Client: My target is a DUF2190 family protein: MANTFKLKTKPSLTTSLAAYYTVPSSTTAVVLGISLANITSGSVTADVLVVSDTSDTETNANTYLGKGLPIPAGGTLEIMQGNKLVLQTTDAIQAKASATSSVDLLISVMEIT

My starting minibinder is: DPDEIVRNIPVDVDDPFELLRIATARAMEVAAEVGATDIRIRWGPDPRSGDGRYAVEFTFLSASGRRYRLRFARPPR

Co-folded model of the target and the binder:
């Protein structure tokens, strides 16, 4: 069993949900943190969705970690503080922002193979 | 940090999303008053609550160089 720590980055989220981390084959991922930084001078919101692939893992529905999360101008919102989110192969983290060119995403994970 | 300004602000709501909204509005009033930069917001379960209720914690640096920590959580029972 090997533990590998990874950082996933996505500058400038779009206004449509898209996956920015998908768990690799034969892998269990522990999501250590998700950071959303508003790089503009205005208020924006962001959505973060956990996609559960029921064909390969648990029978689960896709579920928002947060929807319409407020991020004030120049602020960074850190979610998952104190939580552990465990994902299996093909599960994904999707995200979007209320405006283009506004929110940068970071996802910290530990992958167990 | 002995020079950090720490404020614990009670907000009596159970909904973690409403807590975040209220905390953000109130913290940004303070942030504007002190010319804040480097604003970071931690939102998640409050280890002090014992029951999984959320807290919101803002940290920032004032224009005068003072560090602030504002913590918003439901009052202790």
């Amino acid at each position: 069993m090997a533990n590998t720590f990874k950082l996933k980055t996505k500058p400038s989220l779009t206004t449509s949900l898209a996956a920015y981390y998908t768990v690799p084959s034969s892998t269990t991922a522990v999501v250590l943190g998700i950071s959303l930084a508003n790089i503009t001078s205005g208020s924006v919101t962001a959505d973060v969705l956990v996609v559960s692939d029921t064909s390969d893992t648990e029978t689960n529905a896709n579920t928002y970690l947060g929807k319409g999360l407020p991020i004030p101008a120049g602020g960074t919102l850190e979610i998952m503080q104190g939580n552990k989110l465990v994902l299996q192969t093909t599960d994904a983290i999707q995200a979007k922002a209320s405006a283009t060119s506004s929110v940068d995403l970071l996802i910290s994970v530990m992958e167990i193979t | 940090d002995p020079d950090e300004i720490v404020r614990n602000i009670p907000v009596d709501v159970d909904d973690p999303f409403e807590l975040l909204r209220i905390a953000t509005a109130r913290a940004m009033e303070v942030a504007a008053e002190v010319g804040a930069t480097d604003i970071r917001i931690r939102w998640g379960p409050d280890p002090r609550s014992g029951d999984g209720r959320y807290a919101v914690e803002f940290t920032f640096l004032s224009a005068s160089g003072r560090r602030y920590r504002l913590r918003f959580a439901r009052p202790p029972r």

Where do they meet?

Consultant: Both the structures and the effects I describe are computed, not measured. The binder's second strand pairs with the target's strand at T76 to E78, backbone to backbone. Its first helix lies over the target's hydrophobic L69, P70, P72 and L77.

Client: Characterise the effect of F17Y+L20R+P45F on binding.

Consultant: Strongly unfavourable in the prediction, with no reliable bound arrangement. Originally, F17 touches the target's G66 and L69, L20 its P70 and L77, and P45 its N83. Burying arginine's charge could be costly, but the substitutions cannot be separated. The start remains the running best.

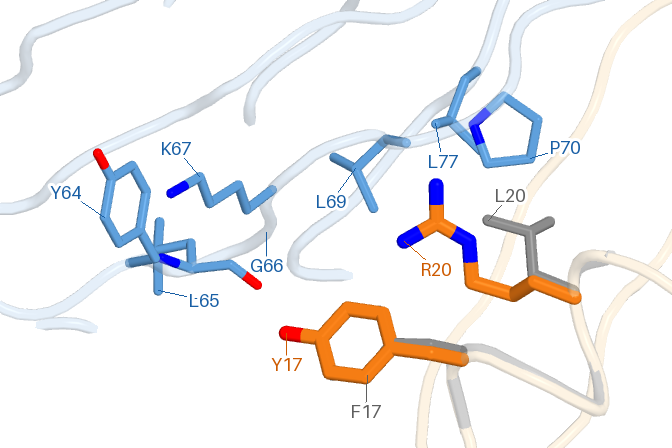
F17Y and L20R overlaid on the earlier pose near target L69, P70 and L77, with old side chains gray, new ones orange and target residues blue. Only one of the repeated predictions is pictured each time, with dashes for its possible hydrogen bonds; the discussion ignores those that don't recur across predictions.

Client: How does V6T+T37S+R42L affect recognition of the target?

Consultant: Predicted recognition improves, making this the running best. Positions 6 and 37 make no lasting contact. R42 hydrogen-bonds to the target's Q81, whereas leucine rests against its E78, and binder W43 gains a backbone hydrogen bond to M80. Longer strand pairing may help, though no single substitution can take credit.

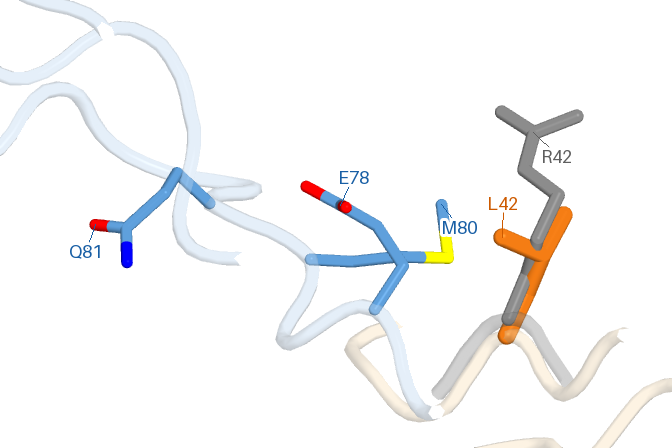
R42L beside target E78, M80 and Q81.

Client: Is I39A+R40H+L42M a favourable change?

Consultant: No, it is predicted to be very unfavourable, leaving no dependable pose, and is dropped. I39 normally covers the target's G75 and bonds to the T76 backbone, R40 grazes T76, and L42 meets E78. Alanine may leave the end of the paired strand undersupported, but any of the three could be responsible.

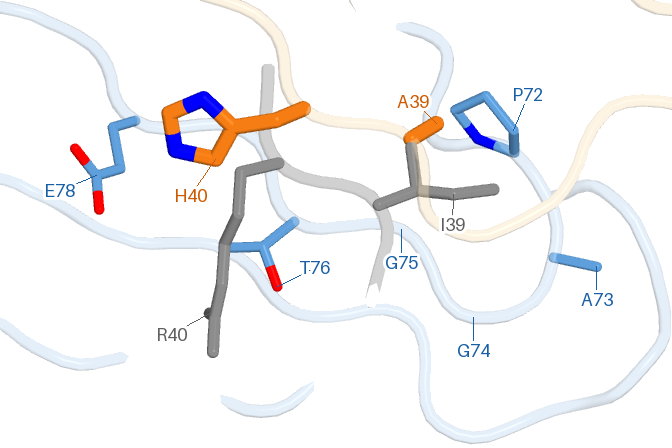
I39A and R40H near target G75, T76 and E78.

Client: Suppose T24N were introduced. What would happen?

Consultant: Binding would probably weaken, so T24 stays. Threonine sits against the target's P72, while asparagine only brushes P70 and P72. A polar amide seems a poorer partner for proline rings than threonine's methyl group.

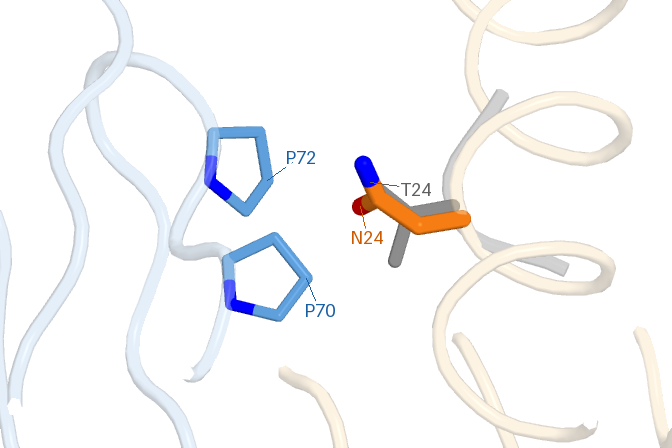
T24N beside target P70 and P72.

Client: Does the M28I candidate hold on as well as the running best?

Consultant: No, it is expected to hold less well and is set aside. Both side chains touch the target's P72, and binder I41 even adds contact with T76, so the contacts don't explain the loss. Branching near the backbone might suit this helix position poorly.

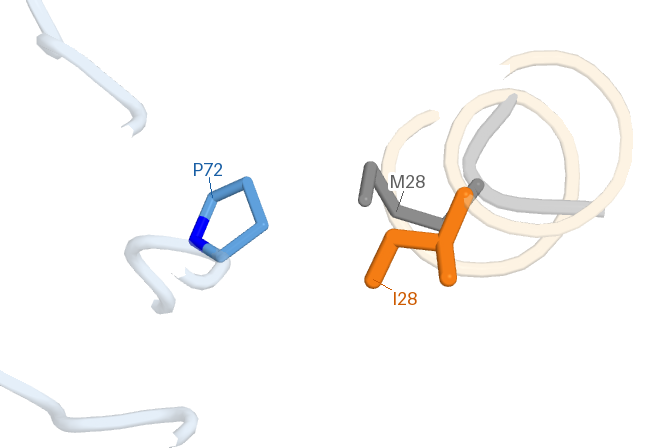
M28I beside target P72.

Client: Is binding impaired by F17Y+L20V?

Consultant: Yes, severely in the prediction: no credible complex forms, and the pair is rejected. F17 otherwise rests on the target's L69, and L20 spans P70 and L77. Valine may be too short, or tyrosine's hydroxyl unwelcome. Both candidates with Y17 also replace L20, so blame is unresolved.

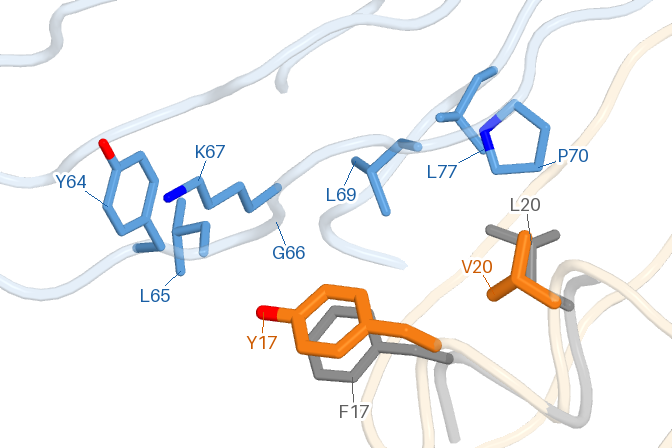
F17Y and L20V near target L69, P70 and L77.

Client: Characterise the effect of R21E+I41V+G52D.

Consultant: Predicted binding suffers greatly, with no trustworthy placement, so none is kept. In the running best, R21 skims the target's G68 and P70, G52 has no stable contact, and I41 touches P72 and L77 while pairing with the T76 and E78 backbone. Shortening that side chain, adding negative charge, or both could be at fault.

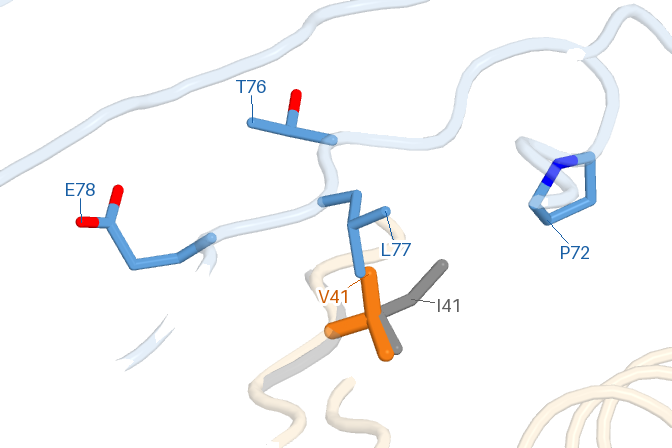
I41V overlaid on the earlier pose near target P72, T76, L77 and E78.

Client: What does A31L do to recognition?

Consultant: Modelled recognition improves, giving a new running best. Alanine makes no steady contact, but leucine reaches from the helix to the target's P72. Binder T24, I39 and I41 also pick up P70, G74 and T76 respectively. The larger hydrophobic group apparently fills a gap beside the proline.

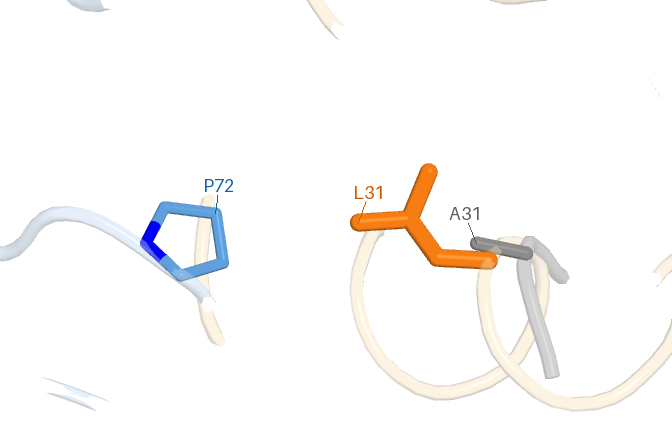
A31L beside target P72.

Client: Would you call I41M favourable?

Consultant: No, it is computed to be highly unfavourable, with no convincing docked structure. I41 stays, nestled against the target's P72, T76 and L77. Methionine is also hydrophobic, so shape probably matters: branched isoleucine favours strands and may fit where a longer, flexible chain cannot.

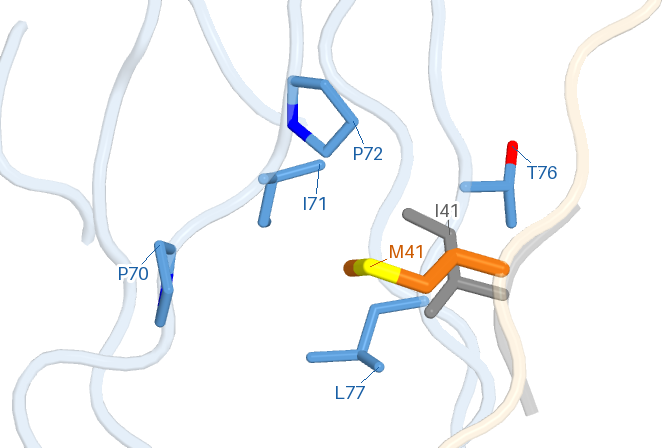
I41M near target P72, T76 and L77.

Client: Suppose we introduce F17L+W43K. What then?

Consultant: Binding would likely weaken drastically, with no well-defined pose, so the running best stands. F17 and W43 both contact the target's L69, and W43 also covers I79 and bonds to the E78 backbone. Trading a broad aromatic ring for charged lysine plausibly spoils this hydrophobic patch, although F17L may contribute.

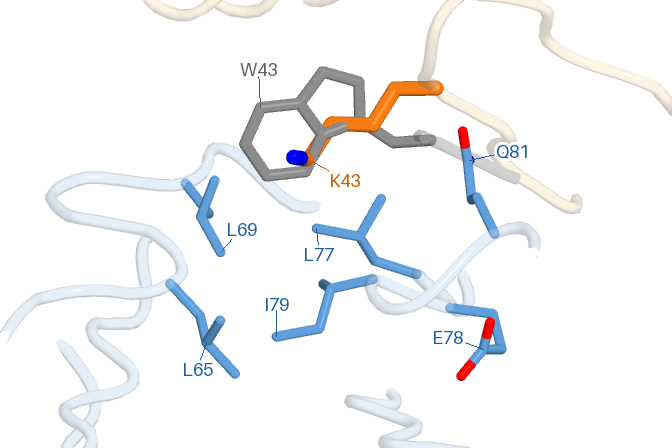
W43K near target L69, E78 and I79.

Client: Does M28E+P45A still hold onto the target?

Consultant: Yes, and better according to the prediction, so it becomes the running best. Glutamate keeps methionine's contact with the target's P72 and adds a hydrogen bond to target S43. Alanine exchanges proline's N83 contact for G82 and, having the backbone NH that proline lacks, can bond to the Q81 backbone. Either could explain the gain.

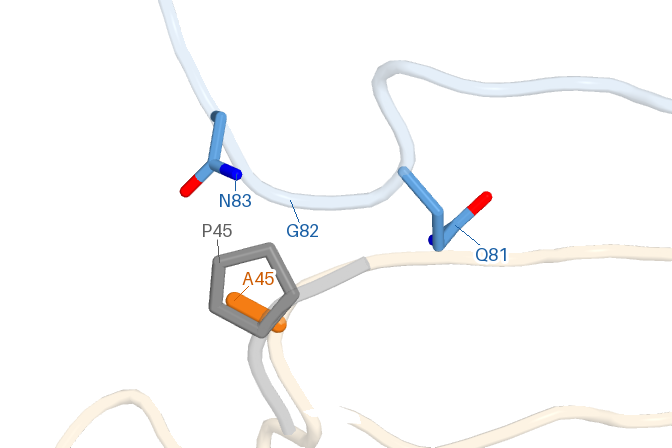
P45A beside target Q81, G82 and N83.

Client: Does I41V+A45P impair binding?

Consultant: Yes, predicted binding is impaired, and neither is adopted. Valine keeps the strand pairing and the target's P72 and L77, but loses side-chain contact with T76. Proline returns to N83, and the backbone bonds from binder positions 43 and 45 to Q81 disappear.

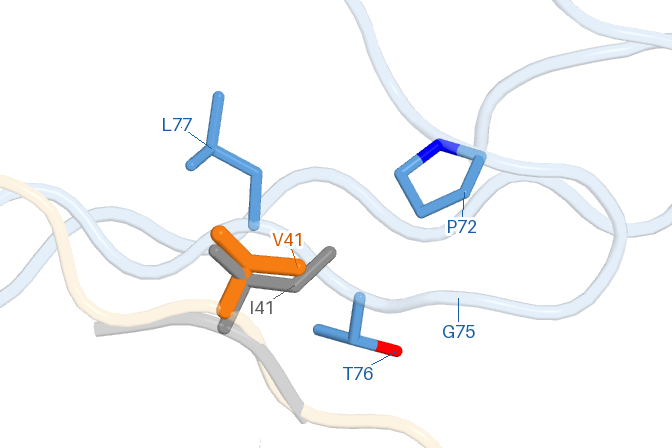
I41V near target P72, T76 and L77.

Client: Characterise A45P alone.

Consultant: Neutral: computed binding is essentially unaltered, and A45 stays. Proline again gives up the target's G82 and the Q81 backbone bond for N83, so that bond looks dispensable. This points to I41V as the main problem in the previous candidate, and M28E as the likely source of the earlier gain.

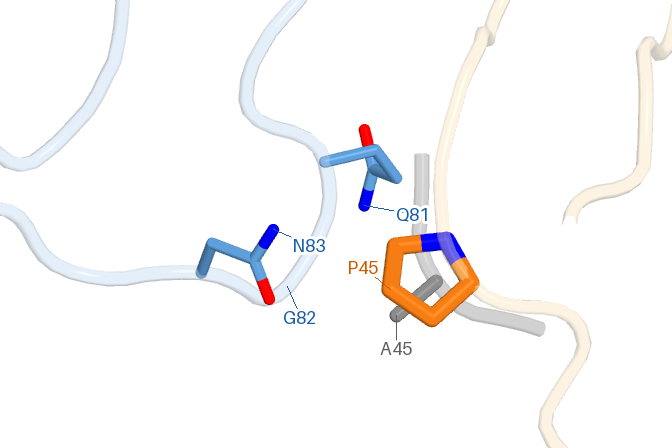
A45P beside target Q81, G82 and N83.

Client: How is recognition affected by F17V+V56A?

Consultant: It is predicted to improve, and this is now the running best. Valine retains phenylalanine's contact with the target's L69, while position 56, on the third strand, stays out of contact. Binder L20 gains L69 and R21 gains P70, though I41 loses T76. Smaller side chains may let the helix settle differently, but their contributions are not separated.

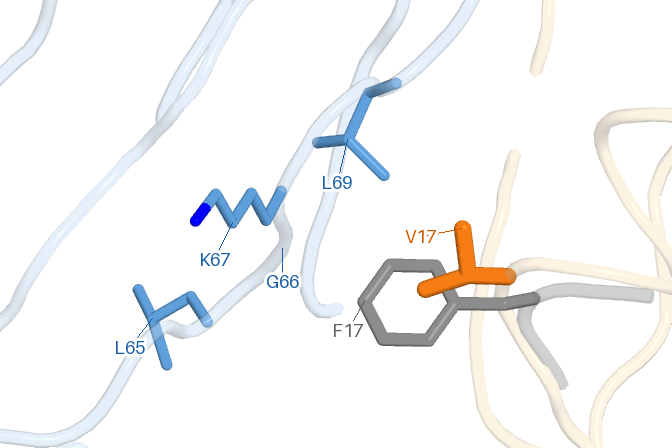
F17V near target G66, K67 and L69.

Client: Could you say whether L42H+G44T is favourable?

Consultant: It is predicted to be unfavourable and is discarded. Leucine rests on the target's Q81; histidine hydrogen-bonds to it and also touches E78. However, threonine loses glycine's faint Q81 contact, and binder A45 loses its backbone bond there. The strand's end may be disturbed, though that bond seemed dispensable, so the cause is uncertain.

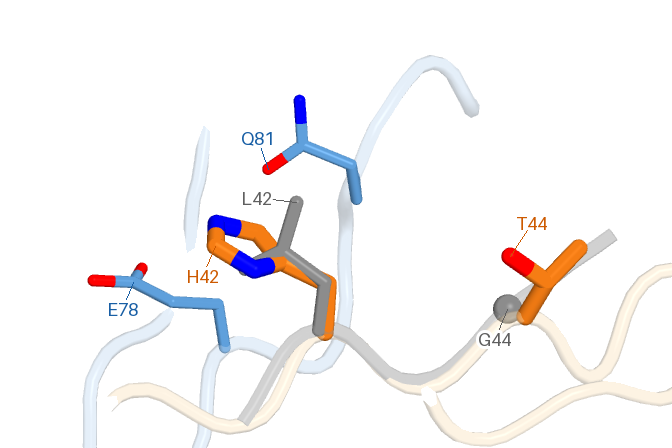
L42H and G44T near target E78 and Q81.

Client: Suppose R21K were introduced. What would follow?

Consultant: Probably little change in binding, so R21 remains. Both residues lean on the target's P70, and binder A45 picks up G82. Two long, positively charged side chains appear interchangeable here.

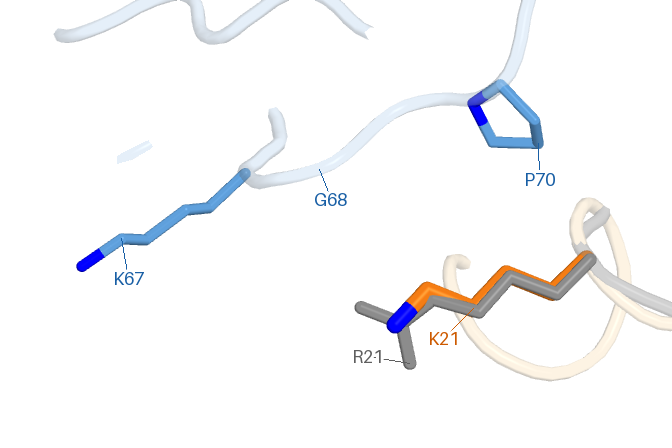
R21K near target G68 and P70.

Client: Does the A45Q candidate hold on as well?

Consultant: Yes, about equally well in the prediction, and A45 is retained. Glutamine preserves the backbone bond to the target's Q81 and both touches and hydrogen-bonds to N83. At this edge, polar bonds may merely replace bonds to water.

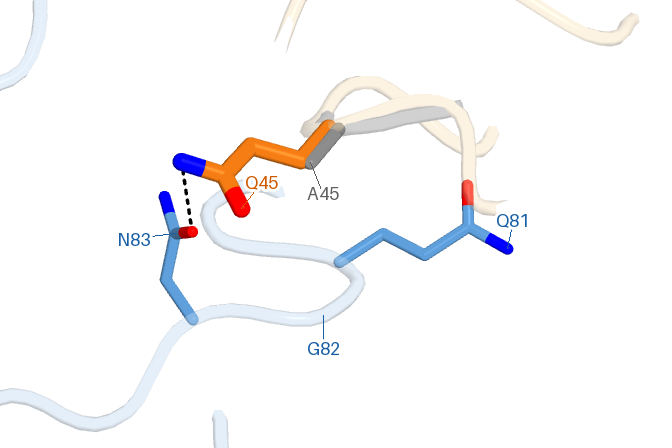
A45Q beside target Q81, G82 and N83.

Client: Which design is best overall?

Consultant: The one carrying V6T+F17V+M28E+A31L+T37S+R42L+P45A+V56A, with a confidently modelled interface and far better predicted binding than the start: DPDEITRNIPVDVDDPVELLRIATARAEEVLAEVGASDIRILWGADPRSGDGRYAAEFTFLSASGRRYRLRFARPPR

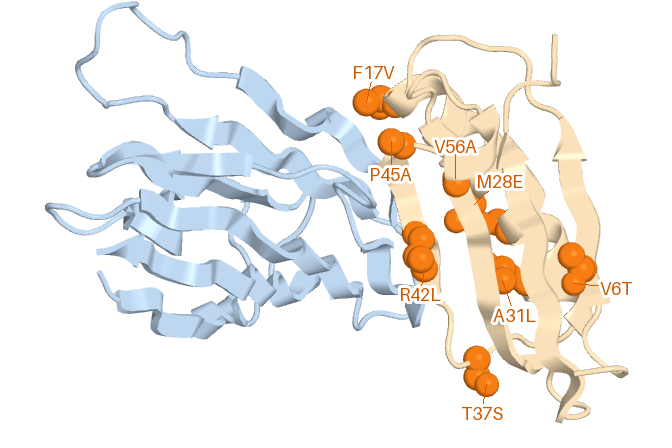
The final complex, with the target pale blue, the binder pale orange and side chains that differ from the start as orange spheres.

Client: What does this target want from a binder?

Consultant: The predictions favour a strand pairing with the target's T76, E78 and M80 through binder positions 39, 41 and 43. Isoleucine at 41 is preferred to methionine and apparently to valine. I39 and W43 supply hydrophobic cover, though their replacements appear only in combinations.

On the helix, they favour nonpolar contact with the target's L69, P70, P72 and L77: valine serves at 17, leucine at 20 and 31, and threonine at 24. Glutamate at 28 appears useful, reaching target S43 while still touching P72. Position 21 accepts arginine or lysine, and 45 accepts alanine, proline or glutamine.

They argue against asparagine at 24, isoleucine at 28 and, less certainly, charge at 20 or 43. Extra hydrogen bonds around the target's Q81 and N83 do not by themselves promise better predicted binding.